Biochemist: This site on the DUF192 domain-containing protein from Cerasicoccus mixes exposed aromatic rings with charged and amide side chains. How does a nanobody cover the greasy parts while satisfying the polar groups beside them?

The target sequence: MTIGDQQIRVQLAIKQEEQQRGLMFRQTLAENDGMLFIFSRPESRSFWMRNVDLPLDVGYINPEGVLREVYPMYPHDENSVPSRGSDIQYVLEMNQDWYQEHKVFPGAKIDIALIADAMKDRGFNPAQFGMPDQ

The starting nanobody: QVQLVESGGGLVQPGGSLRLSCAASGITSNNYVAGWYRQAPGKQRELVARSIPDGRTEYADSVKGRFTISRDNDKSTVYLQMNSLKPEDTAVYYCNIEKLSRNEGDKRPSWGQGTQVTVSS

Structural biologist: All three CDR loops take part. The structures and binding changes here are computational predictions, not observations. Numbering runs sequentially along each chain rather than by an antibody scheme.

Biochemist: What does R102K do, in CDR3?

Structural biologist: The binder's Arg102 lies against the target's Arg21, Gly22, Met24, Phe47 and Val52, hydrogen-bonds to the backbones of Gln20 and Trp48, and forms a salt bridge with Glu93. Lysine is predicted to impair binding severely, leaving no reliable pose. Charge alone seems insufficient: arginine's flat guanidinium probably supplies a reach and hydrogen-bond geometry that lysine cannot.

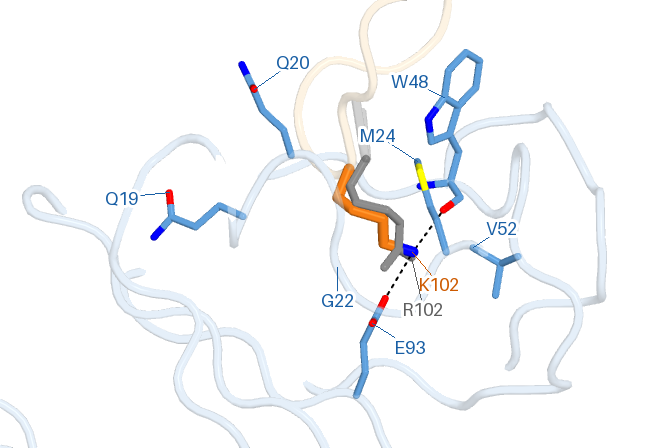
R102K near target Met24, Trp48 and Glu93, with the old side chain gray, the new one orange and target residues blue. In every panel, a dashed line is a polar contact in that particular model; the text follows the consensus of the predictions, so the two can differ.

Biochemist: And I52Y/S101A/R102L?

Structural biologist: Besides Arg102, this replaces Ile52, which rests on the target's Phe25, and Ser101, whose backbone bonds to the target's Trp48. The predicted effect is strongly negative, and the complex is uncertain. Leucine cannot pair with Glu93, a plausible cause, though the changes aren't separated.

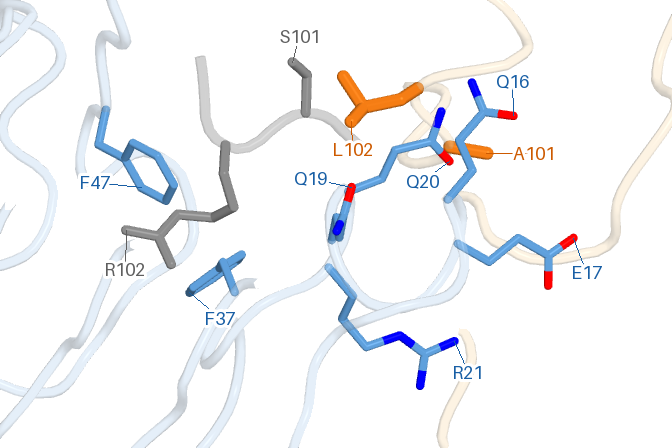
R102L and S101A, overlaid on the baseline pose, near target Gln20, Arg21 and Phe47.

Biochemist: What about N31F/I52S/P53E/S101N?

Structural biologist: Asn31, in CDR1, hydrogen-bonds to the target's Gln20, Arg21 and Glu17 backbone. Ile52 and Pro53 cover Phe25, and Ser101 bonds to Trp48. This is a much poorer predicted binder, with no dependable placement. Putting a ring among polar partners, and polar groups against a ring, may mismatch both patches.

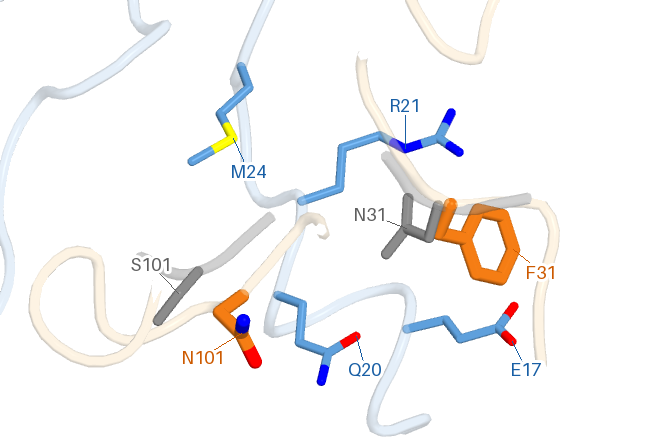
N31F and S101N, overlaid on the baseline pose, near target Glu17, Gln20 and Arg21.

Biochemist: How does S29D/L100Y/R102I/N103R fare?

Structural biologist: Ser29 grazes the target's Glu17, Leu100 sits against Arg21, Met24 and Phe25, Arg102 pairs with Glu93, and Asn103's backbone bonds to Trp48. The combination is predicted to be very harmful. No trustworthy pose emerges, but losing the arginine could be enough.

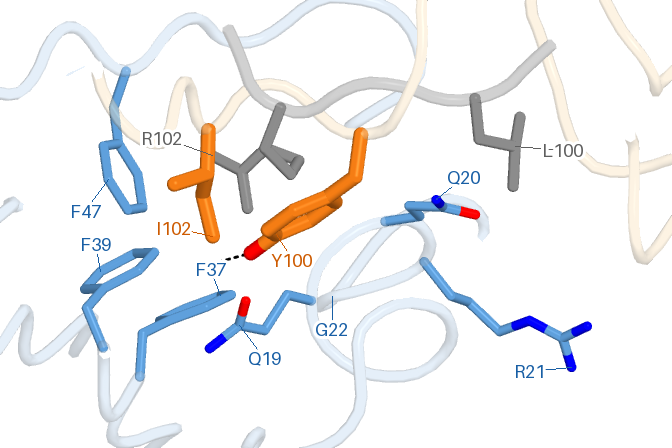
R102I and L100Y near target Gln20, Arg21 and Phe47.

Biochemist: What happens with E98M alone?

Structural biologist: The binder's Glu98 makes a salt bridge with the target's Arg50 and a hydrogen bond with Asn51. Methionine is predicted to be highly deleterious, and the pose becomes unreliable. Its length is similar, so the missing carboxylate is the likely problem.

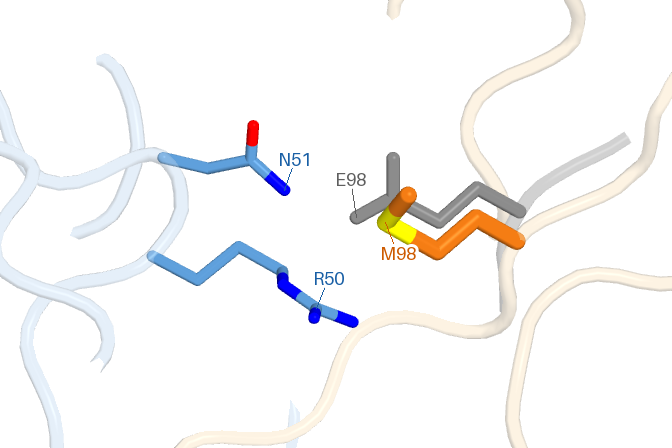
E98M beside target Arg50 and Asn51.

Biochemist: Take V33I/R50S/P53A/L100H.

Structural biologist: Val33, Pro53 and Leu100 all touch the target's Phe25, while the binder's own Arg50 hydrogen-bonds to the target's Asn51. Predicted binding is greatly impaired, with no settled arrangement. The cover over Phe25 may be disrupted, but no single change can be blamed.

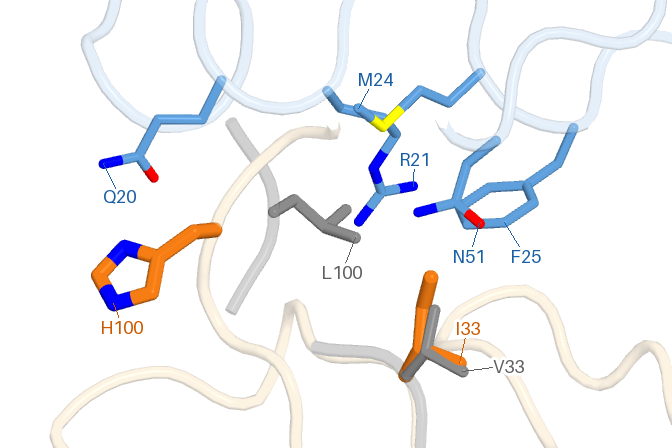
L100H and V33I, overlaid on the baseline pose, near target Met24 and Phe25.

Biochemist: And D54E/E98T/L100F?

Structural biologist: Asp54 only brushes the target's Phe25, Glu98 holds Arg50 and Asn51, and Leu100 meets Arg21, Met24 and Phe25. The predicted effect is sharply negative, without a credible pose. Threonine, like methionine, cannot make the salt bridge, which may mask whatever the other changes do.

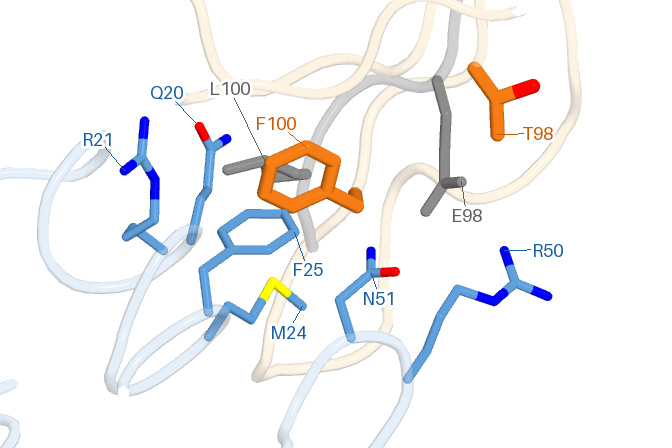
L100F and E98T near target Met24, Phe25, Arg50 and Asn51.

Biochemist: What of N31F/V33I/K107L?

Structural biologist: Asn31 bonds to the target's helix around Gln20, and Val33 touches Phe25. Lys107 leans on Trp48 and bonds through its backbone to the target's Arg50. The design is a far poorer predicted binder and cannot be placed reliably. I suspect the loss of Asn31's amide, though it isn't isolated here.

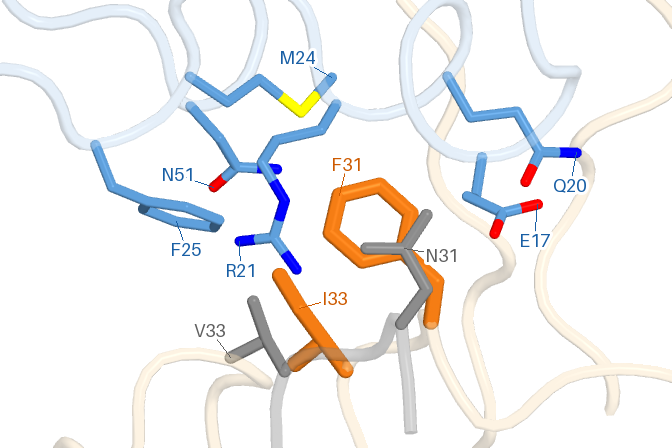
N31F and V33I near target Glu17, Gln20, Arg21 and Phe25.

Biochemist: How about S29Y/R50G/R102K/N103D?

Structural biologist: These binder positions touch the target's Glu17 lightly, Asn51, the pocket containing Glu93, and Trp48, respectively. The set is predicted to be severely deleterious, and its pose is unresolved. R102K does comparable damage alone, so we learn little about its companions.

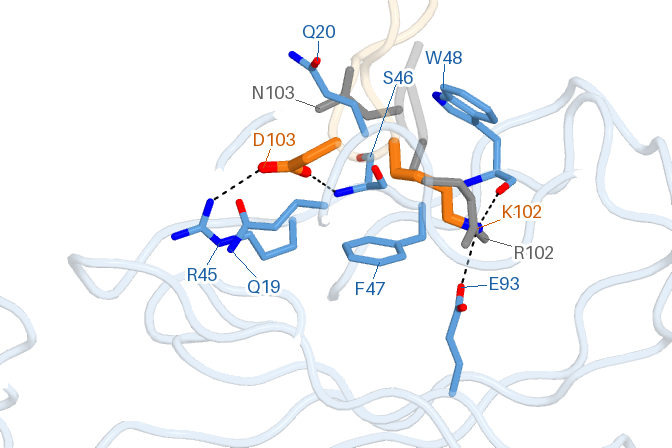
R102K and N103D near target Phe47, Trp48 and Glu93.

Biochemist: And S29R/S101T/R102F/N103L?

Structural biologist: Ser29 skims the target's Glu17, while the backbones of Ser101 and Asn103 bond to Trp48 on either side of Arg102. The changes are predicted to impair binding heavily, with no convincing complex. Phenylalanine is flat like guanidinium, but presumably cannot satisfy the pocket's polar groups.

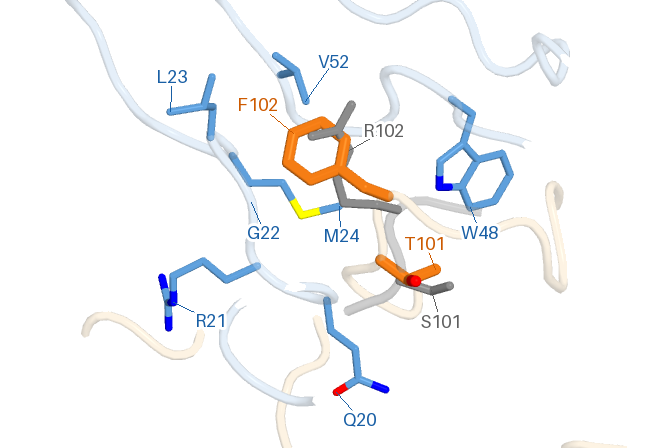
R102F and S101T near target Gly22, Met24, Trp48 and Val52.

Biochemist: What does P53W/N103T/E104N/G105P do?

Structural biologist: Pro53 touches the target's Phe25, and Asn103's backbone bonds to Trp48. Glu104 lies on Trp48 and hydrogen-bonds to Ser80, while Gly105 has no lasting contact. This is predicted to improve binding and becomes the baseline.

Trp53 now spans the target's Arg21 and Phe25, Thr103 meets Phe47, and Pro105 rests on Trp48. Asn104 only grazes Trp48, the bonds from positions 103 and 104 disappear, and Lys107 loses its contacts. Broader packing, perhaps with a loop stiffened by proline, may outweigh those losses, but the credit belongs to the group.

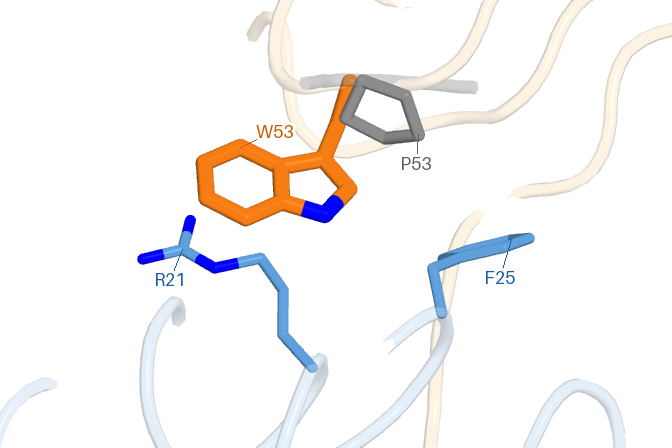
P53W beside target Arg21 and Phe25.

Biochemist: From there, W53V/S101L/R108P?

Structural biologist: Trp53 covers the target's Arg21 and Phe25, Ser101's backbone bonds to Trp48, and Arg108 has no stable partner. The design is predicted to be much worse at binding, with no dependable pose. Valine offers less surface, leucine may crowd the loop, and proline may bend it; any could contribute.

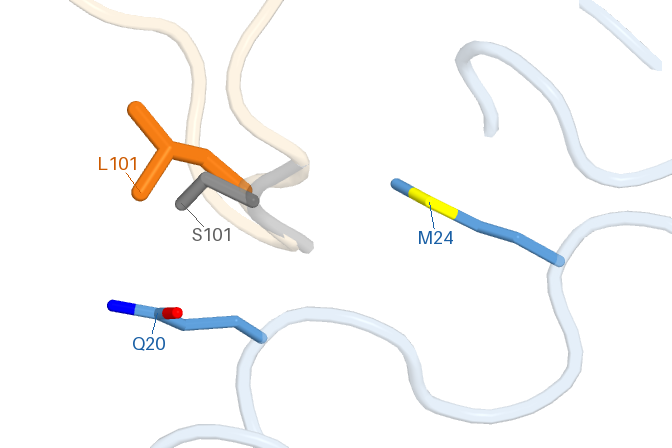
S101L near target Gln20 and Met24.

Biochemist: What about the charge reversal E58K?

Structural biologist: Glu58, in CDR2, makes no persistent target contact. The change is predicted to be neutral, so the baseline stays. Lys58 also stays clear of the target, which probably explains the tolerance. Elsewhere, the binder's Arg50 gains contact with Phe25, while Leu100 loses Arg21 and Phe25.

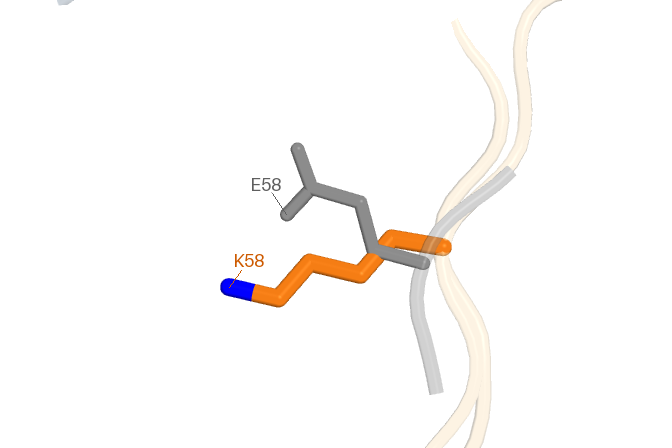
E58K, with no target residue close enough to draw.

Biochemist: And K107I?

Structural biologist: In this baseline, Lys107 has no regular contact with the target. Isoleucine is predicted to be beneficial and is carried forward. It only brushes the target's Trp48, so contacts hardly explain the gain. A branched side chain might steady CDR3.

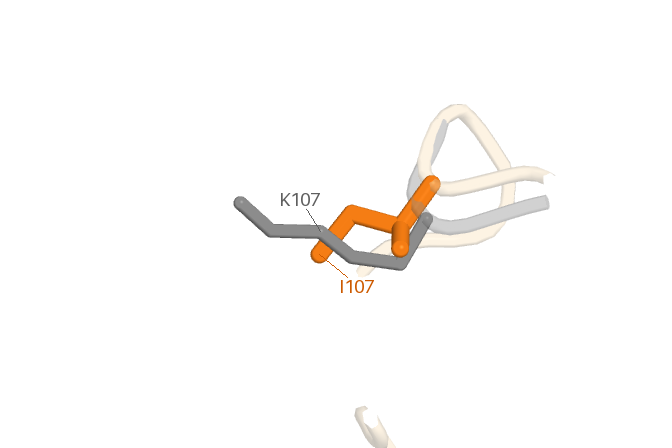
K107I, with no target residue near enough to show.

Biochemist: How does V33I/E58K/R108K fare?

Structural biologist: Val33 touches the target's Phe25, Glu58 has no steady partner, and Arg108 lightly touches Trp48 and Glu78. This is a better predicted binder and the new baseline.

Ile33 keeps the Phe25 contact, and neither lysine engages the target. Trp53 gains Met24, Leu100 trades Phe25 for Gln20, and Arg102 picks up Gly22 but loses its backbone bond to Gln20. Since E58K is predicted to be harmless in the earlier baseline, snugger packing from Ile33 is plausible, though R108K may contribute. The earlier losses involving V33I probably reflect its companions.

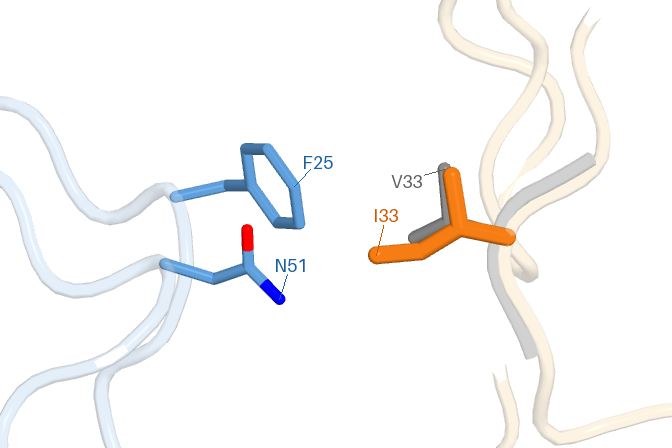
V33I near target Phe25 and Asn51.

Biochemist: What does N31W do?

Structural biologist: Asn31 nestles against the target's Glu17 and Arg21, hydrogen-bonding to both and to Gln20. Tryptophan is predicted to be very harmful, leaving the pose uncertain. As with phenylalanine here, a bulky ring probably cannot replace a compact amide that both donates and accepts hydrogen bonds.

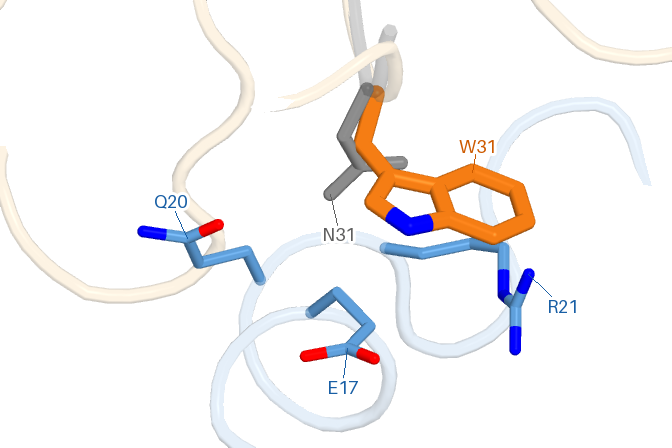
N31W beside target Glu17, Gln20 and Arg21.

Biochemist: Which design is best overall?

Structural biologist: The one carrying V33I/P53W/E58K/N103T/E104N/G105P/K107I/R108K. It is a far better predicted binder than the start, with a confidently modelled interface.

Its sequence: QVQLVESGGGLVQPGGSLRLSCAASGITSNNYIAGWYRQAPGKQRELVARSIWDGRTKYADSVKGRFTISRDNDKSTVYLQMNSLKPEDTAVYYCNIEKLSRTNPDIKPSWGQGTQVTVSS

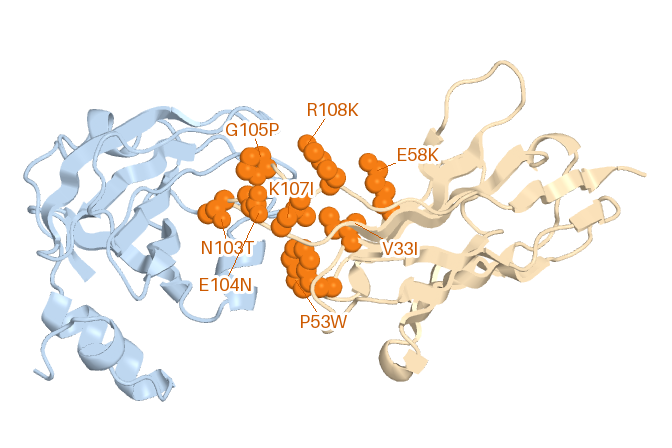
The final complex, with the target pale blue, the binder pale orange and side chains that differ from the start as orange spheres.

Biochemist: So what does this target want?

Structural biologist: The predictions favor keeping three polar anchors on the binder: Arg102 reaching the target's Glu93 and Trp48 backbone, Glu98 pairing with the target's Arg50 and Asn51, and Asn31 bonding to Glu17, Gln20 and Arg21. A single substitution at each carries a large predicted cost.

Around them, the predictions favor nonpolar cover. The binder's Ile33, Ile52 and Trp53 surround Phe25, Leu100 lies on Met24, Thr103 meets Phe47, and Pro105 sits on Trp48. Support for those choices comes from contacts and grouped changes, so it is less certain. Isoleucine is favored at binder position 107, while 58 accepts either charge. The backbone bonds from Ser101 to Trp48 and the bond from Arg56 to Phe25's backbone also persist.

The predictions argue against aromatic rings at binder position 31, uncharged residues at 98, and any tested replacement for Arg102, even lysine.